The target is phosphoribosylpyrophosphate synthetase from Mucilaginibacter.

Target sequence: MNISSKHHRKLNSAITRRVIELHSKGYDQDFMMQTNRLLCIQNNEDFAASAVQIRVVDQGYDHVDGCFKYIHTIDTFNGQKGVLIADGIFTNAVIH

Starting minibinder sequence: SLQELIDMMADNLRVLGNPNLSNKEVEKKTKQGRKEAIKEIKKNGGSDEYLLVFYMLLFARVAFARTGKPIEQVIKEMKEEIAKLLSQ

The two are predicted to dock like this:
């Protein structure tokens, strides 16, 4: 009986659609932030903040964690392109 | 089907947690698995439920990398959270 309520529920779709869109533009790796370093999850390569370009490109509410998430593109010196999803905004000038 | 996507996501996580694969093999296989998952999402109209499952893979990858939990525990927790969110 809850089919219509499912259609109205926010299930992180905006975040996911943006990530899929970025993937189609070549940002097909996943990064995570580790104490001022970025780790590429697919190949375990890590990068100092000075070795990447970080740009926040969107935000969305994450119903899983109950907070806003900020979607970043990552371009590395060695040509890798990926996405960082975090609950804070990161730029090359502000890496905590 | 949604269950097929969940199974694809679990298989993708198993690649990430497989100690017998080189980093290059993991990179190749996880990228391929992501492409297949996106195909499955598009084949099924990109509904919110399919997009949630895909998002849970991203969350689970980060959780595995941060915690180092056994990969089958990460998969179990991912499936439990998906079931919880879809039932609400």
């Amino acid at each position: 009986m809850n089919i219509s309520s499912k259609h109205h529920r926010k299930l992180n779709s905006a975040i996911t659609r943006r990530v899929i869109e970025l993937h189609s533009k070549g940002y097909d790796q996943d990064f995570m932030m580790q104490t001022n370093r970025l780790l590429c999850i697919q190949n375990n390569e890590d990068f100092a903040a000075s070795a990447v370009q970080i740009r926040v490109v969107d935000q969305g509410y994450d119903h899983v964690d109950g907070c806003f998430k900020y979607i970043h593109t990552i371009d590395t010196f060695n040509g890798q392109k990926g996405v960082l999803i975090a609950d804070g905004i990161f730029t090359n000038a502000v890496i905590h | 089907s949604l269950q097929e996507l969940i199974d694809m996501m679990a298989d993708n996580l198993r690649v990430l947690g497989n100690p017998n694969l080189s980093n290059k093999e993991v990179e190749k296989k996880t990228k391929q698995g992501r492409k297949e998952a996106i195909k499955e999402i598009k084949k099924n109209g990109g509904s919110d439920e399919y997009l949630l499952v895909f998002y849970m893979l991203l969350f689970a990858r980060v959780a595995f990398a941060r915690t180092g939990k056994p990969i089958e525990q990460v998969i179990k927790e991912m499936k439990e959270e998906i079931a919880k969110l879809l039932s609400q």

All structures and binding effects here are computed predictions that only experiments could confirm.

## Step 1

Q: The starting binder is the first reference, the design to beat. Its F54 rests on target T16 and I20, R61 pairs with target D30 and touches I41, and R66 meets target M32. What does F54->M + R61->N + R66->V do?

A: The set is predicted to be harmless, but without a gain it is not kept. M54 retains only T16, N61 hydrogen-bonds to D30, and V66 still meets M32. The salt bridge from position 61 seems dispensable.

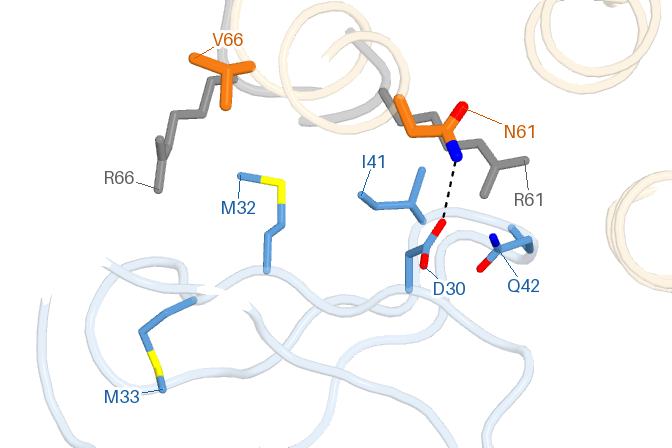
R61->N + R66->V, with old side chains gray, new ones orange, and target D30, M32 and I41 blue. Throughout, dashed lines are the polar contacts of just the one model drawn; some don't hold up in repeat predictions, and the text doesn't count them.

## Step 2

Q: In helix 3, binder L51 lies against target S13, T16 and R17, its backbone hydrogen-bonded to T16. How does L51->V fare?

A: It is predicted to be harmful. Valine loses R17 and the hydrogen bond, probably because its short, beta-branched side chain fits this stretch of target helix poorly.

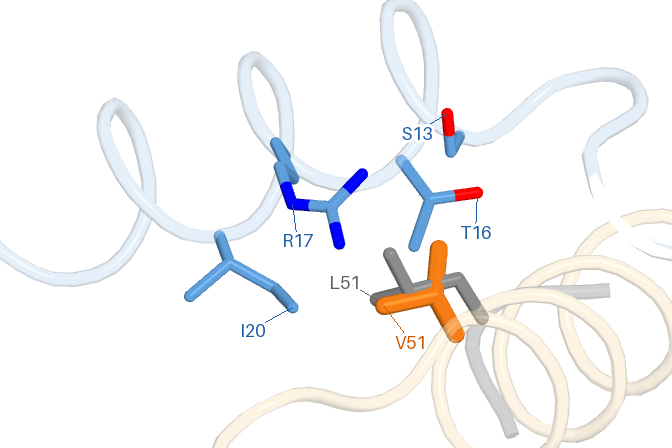
L51->V beside target S13, T16 and R17.

## Step 3

Q: Binder F54 covers target T16 and I20, while R66 leans on target M32. What follows from F54->M + R66->N?

A: The pair is predicted to be very harmful, and the binder cannot be placed reliably. Since M54 is tolerated in step 1, suspicion falls on N66, a polar partner for methionine, though it is not tested alone.

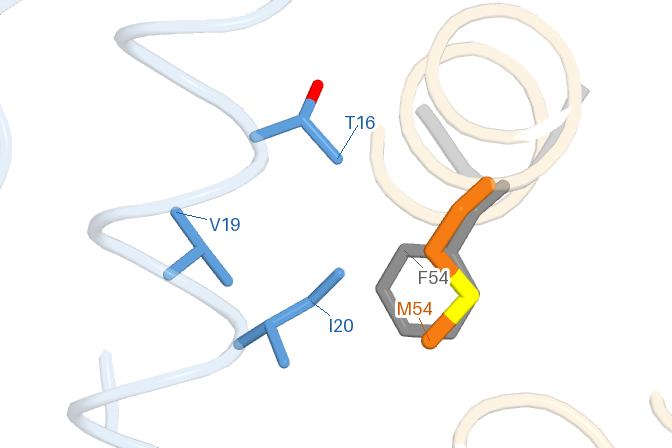
F54->M near target T16, V19 and I20.

## Step 4

Q: Binder E27 contacts target Q29 and Q42, R34 touches target H23 and pairs with D30, and L51 spans target S13, T16 and R17. What about E27->R + R34->K + L51->I?

A: These mutations are predicted to be very harmful, leaving no trustworthy model of the complex. Charge reversal at 27 or beta-branching at 51 could contribute, but their effects cannot be separated.

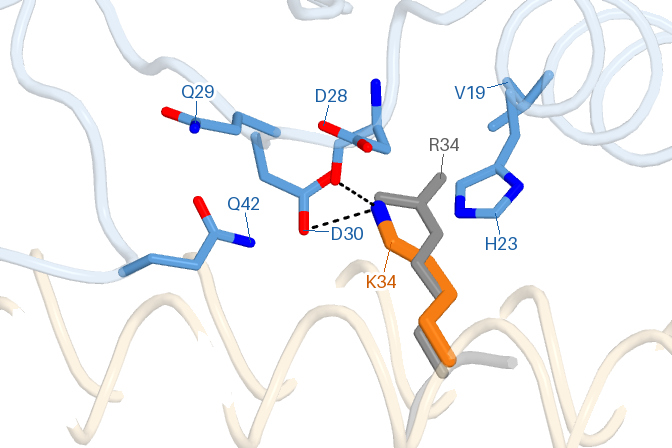
R34->K near target H23, D28 and D30.

## Step 5

Q: Binder G46, in a loop, grazes target R17. Does G46->D matter?

A: The change is predicted to be harmless and is set aside. D46 forms a backbone hydrogen bond to R17 while binder L58 loses target V19, so gain and loss may cancel.

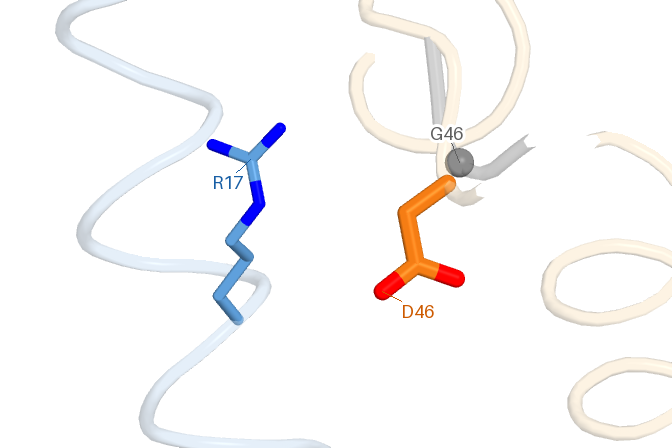
G46->D beside target R17.

## Step 6

Q: The binder's terminal Q88 has no lasting target contact. What comes of Q88->F?

A: It is predicted to be harmless, leaving the reference unchanged. The ring only brushes target S5 and probably buries too little surface to count.

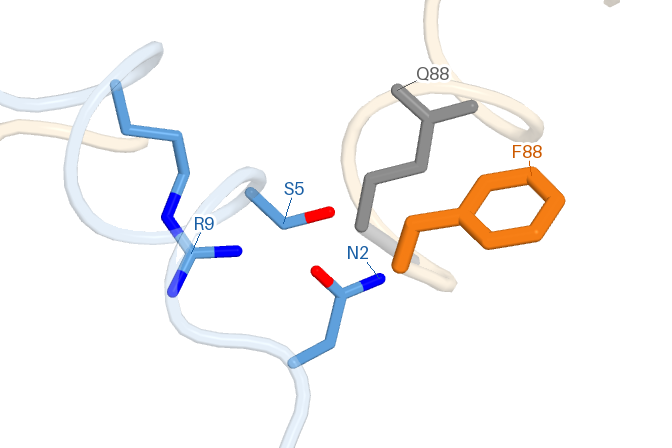
Q88->F near target N2, S5 and R9.

## Step 7

Q: Binder M56, in helix 3, sits against target V64. How does M56->Y compare?

A: Tyrosine is predicted to be harmful. It still meets V64, so the contacts offer no explanation, though a rigid ring may fit less easily than flexible methionine.

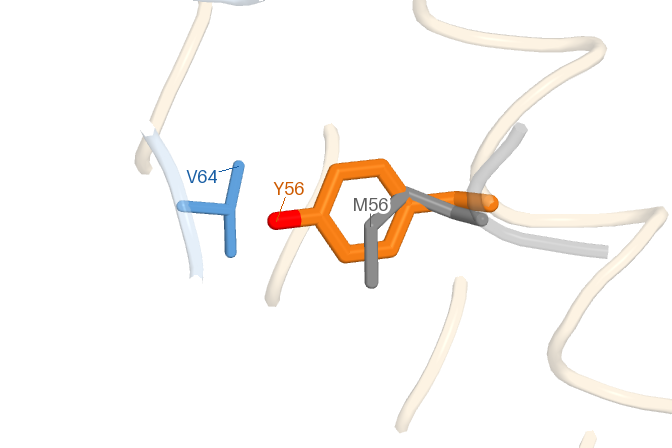
M56->Y beside target V64.

## Step 8

Q: In helix 2, binder V26 makes glancing contact with target Q42. What does V26->K do?

A: This mutation is predicted to be very helpful and gives the new reference. K26 itself still only skims Q42, but binder N23 gains target N44, and binder R34 gains target D28 and a hydrogen bond to the Y27 backbone. The benefit may be indirect, through a shift in how helix 2 sits.

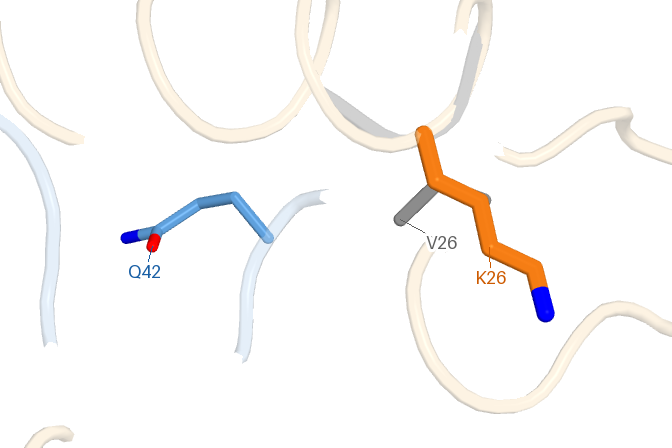
V26->K beside target Q42.

## Step 9

Q: Binder R34 now hydrogen-bonds to target H23 and Y27, touches D28 and forms a salt bridge with D30. What happens with R34->T?

A: The swap is predicted to be harmless, though the reference keeps arginine. T34 hardly reaches H23, binder A65 gains target I41, and binder L51 loses its hydrogen bond to target T16. Arginine's many contacts apparently overstate its importance.

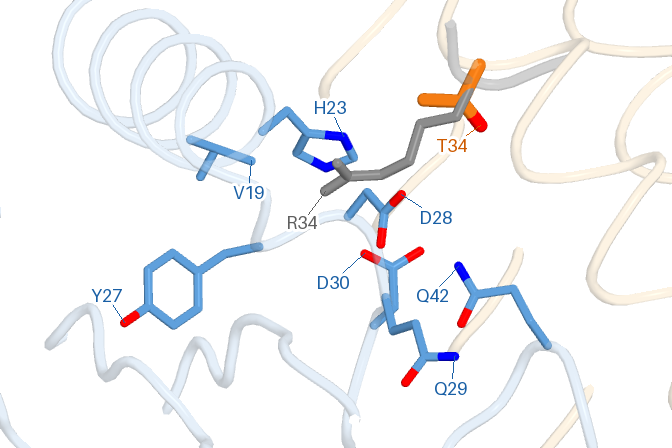
R34->T among target H23, Y27, D28 and D30.

## Step 10

Q: Binder R34 holds that same network, I38 touches target I20 and H23, and L58 meets target V19. How does R34->Y + I38->L + L58->Y fare?

A: Together they are predicted to be harmful. Y34 keeps only H23 and L38 only I20, while Y58 moves onto target D30 and I85, hydrogen-bonding to the F31 and I85 backbones. Binder I41 and L52 lose target I20 and L11 respectively, suggesting that the added bulk displaces other packing.

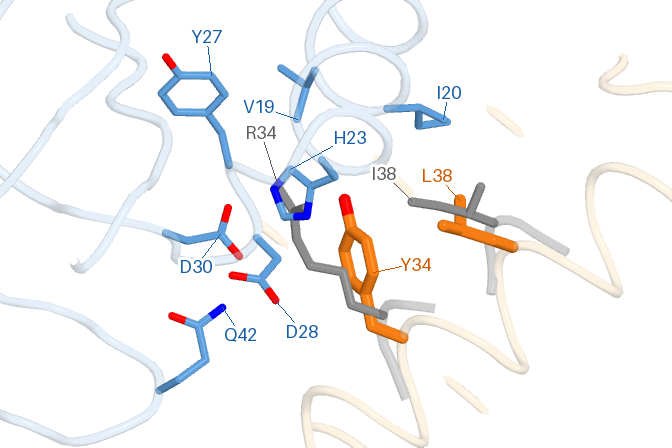
R34->Y + I38->L near target I20, H23 and D30.

## Step 11

Q: In helix 3, binder F59 lies on target D65, and R61 pairs with target D30 and touches I41. What follows from F59->R + R61->Q?

A: The pair is predicted to be helpful and joins the reference. R59 forms a salt bridge with D65 and touches target V64, while Q61 hydrogen-bonds to D30 and retains I41. A cation plausibly suits the acidic loop better than a phenyl ring, but either mutation could supply the gain.

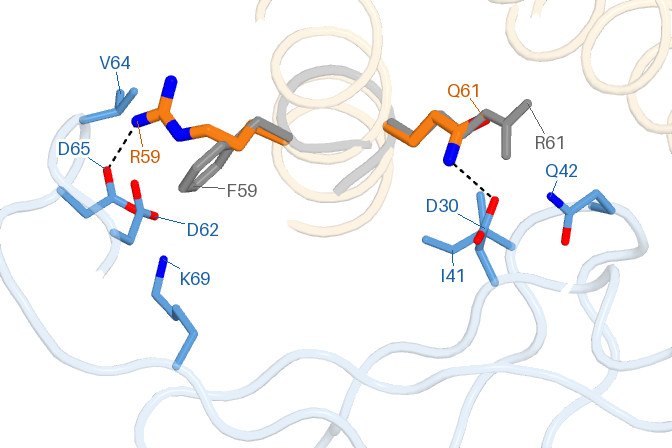
F59->R + R61->Q with target D30, I41, V64 and D65.

## Step 12

Q: Binder E27 hydrogen-bonds to target Q29, N43 and the Q42 backbone, and L51 rests on target S13, T16 and R17. What about E27->Y + L51->Q?

A: This combination is predicted to be harmful. Y27 touches Q29 and N43 but makes none of those hydrogen bonds. Q51 keeps T16 and bonds to the R17 backbone, while binder D48 loses its salt bridge to R17. Lost polar contacts at either site may be responsible.

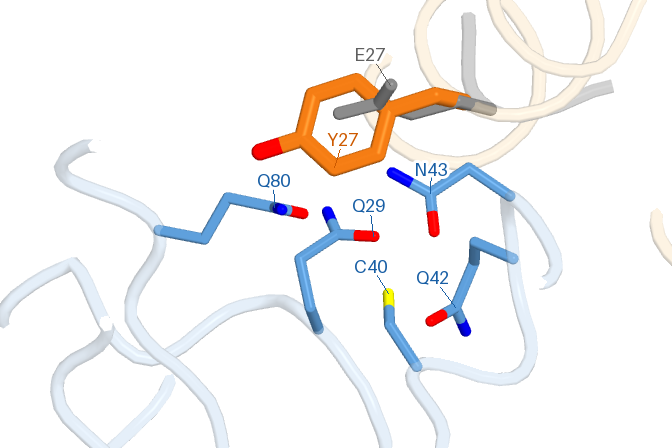
E27->Y near target Q29, Q42 and N43.

## Step 13

Q: Binder K42 grazes target I20, L57 has no regular target partner, and A65 touches target M32. What does K42->M + L57->F + A65->V do?

A: The trio is predicted to be helpful and is carried forward. V65 reaches both M32 and target I41, while M42 and F57 gain no contacts. Fuller coverage of this hydrophobic patch is a plausible reason, although effects within the binder could also contribute.

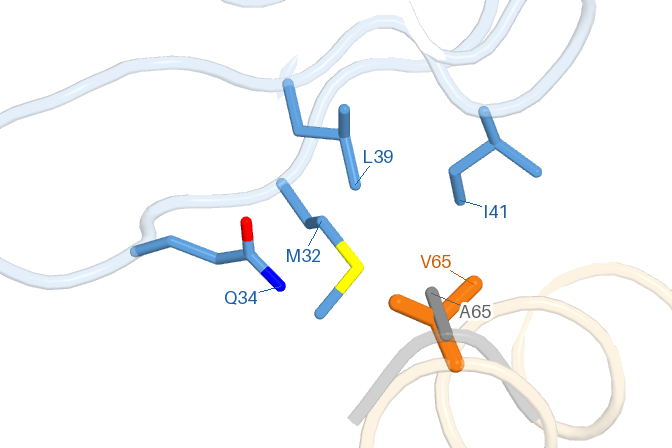
A65->V beside target M32 and I41.

## Step 14

Q: Binder E27 lies against target Q42 and N43, sharing a backbone hydrogen bond with Q42, and R59 pairs with target D65. How does E27->K + R59->I compare?

A: It is predicted to be harmful. K27 trades the Q42 bond for one to target Q80, I59 leaves the interface, and binder K31 loses target Q29. Either mutation might account for the decline.

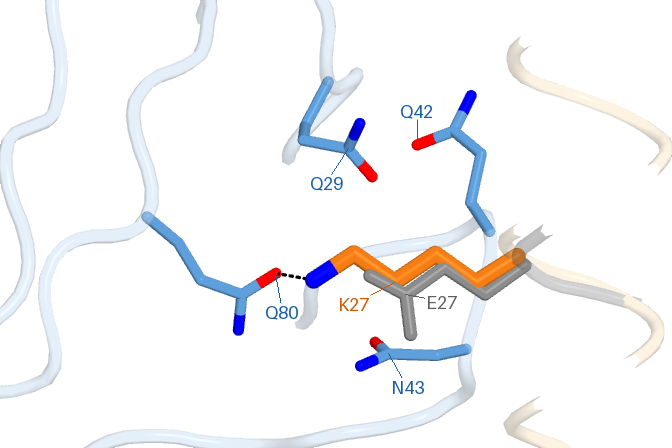
E27->K near target Q29, Q42, N43 and Q80.

## Step 15

Q: Binder T30 skims target Q42, F54 rests on target T16, and R59 pairs with target D65. What comes of T30->M + F54->L + R59->N?

A: The set is predicted to be harmless, and the reference stands. M30 settles on Q42 and L54 adds target I20, while N59 gives up D65. Either the new packing compensates or the salt bridge matters little.

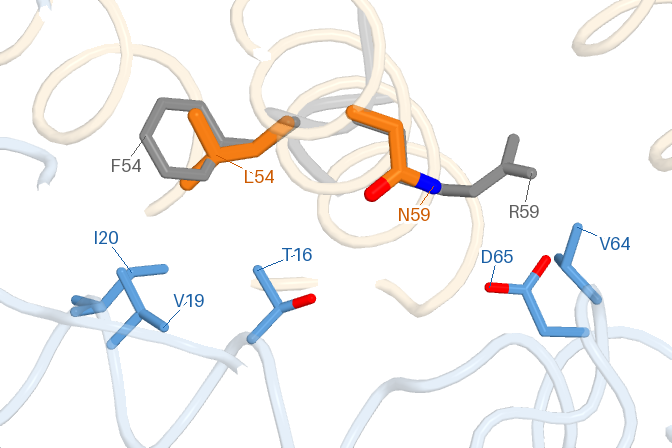
F54->L + R59->N with target T16, I20 and D65.

## Step 16

Q: Binder L51 still spans target S13, T16 and R17. What happens with L51->H?

A: Histidine is predicted to be harmless but is not adopted. It keeps all those partners and hydrogen-bonds to T16. Compared with valine and glutamine, this suggests that covering the patch matters more than being strictly hydrophobic.

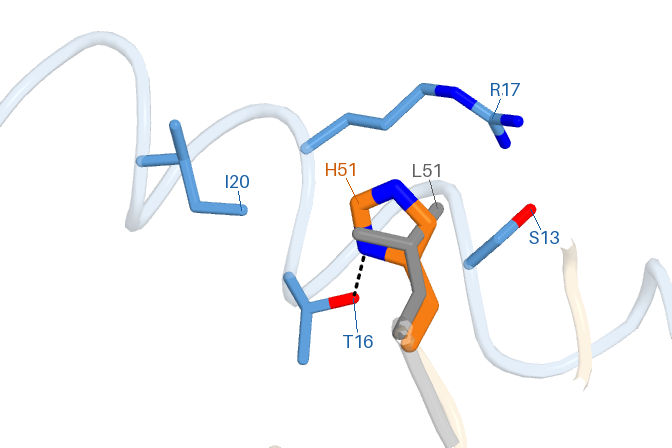
L51->H beside target S13, T16 and R17.

## Step 17

Q: Early in helix 3, binder E49 forms a salt bridge with target R9. How does E49->P fare?

A: Proline is predicted to be harmless, and the reference keeps E49. The R9 contact disappears, so it probably contributes little, and helices often tolerate proline in their first turn.

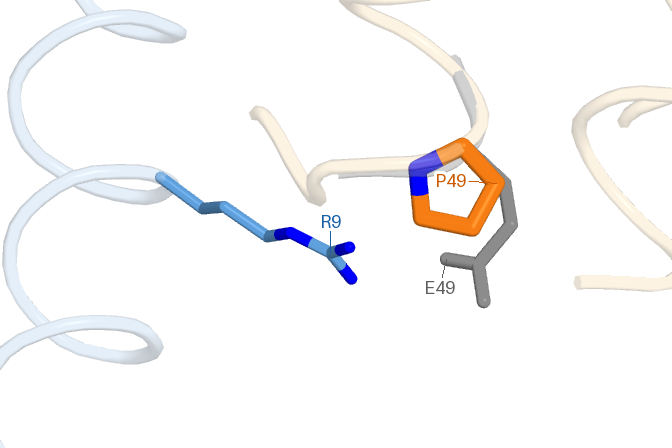
E49->P beside target R9.

## What the predictions favor

The best design carries V26->K + K42->M + L57->F + F59->R + R61->Q + A65->V and is predicted to bind far better than the start.

Final sequence: SLQELIDMMADNLRVLGNPNLSNKEKEKKTKQGRKEAIKEIMKNGGSDEYLLVFYMFLRAQVAFVRTGKPIEQVIKEMKEEIAKLLSQ

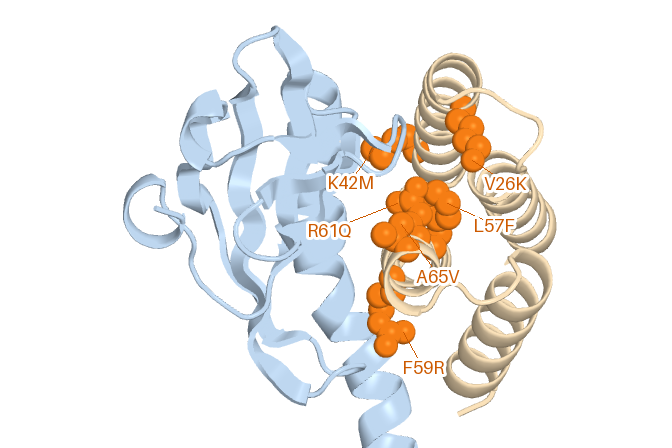
The final complex, with the target pale blue, the binder pale orange and side chains that differ from the start as orange spheres.

Binder helices 2 and 3 carry most of the modelled interface. Along helix 3, the predictions favor leucine or histidine at 51 to span target S13, T16 and R17, and methionine over tyrosine at 56 against target V64. Binder D48 pairs with target R17, and Y55 hydrogen-bonds to target D62 and K69, though neither is varied. Favored within combinations are arginine at 59 facing target D65, glutamine at 61 facing target D30, and valine at 65 on target M32 and I41.

On helix 2, lysine at 26 gives the clearest predicted gain despite little direct contact. Glutamate at 27 appears to suit target Q42 and N43, whereas position 34 accepts threonine as well as arginine.

The predictions argue directly against binder V51 and Y56. Less certainly, because the evidence comes from combined mutations, they discourage replacing E27, placing asparagine at 66, or putting tyrosines at both 34 and 58.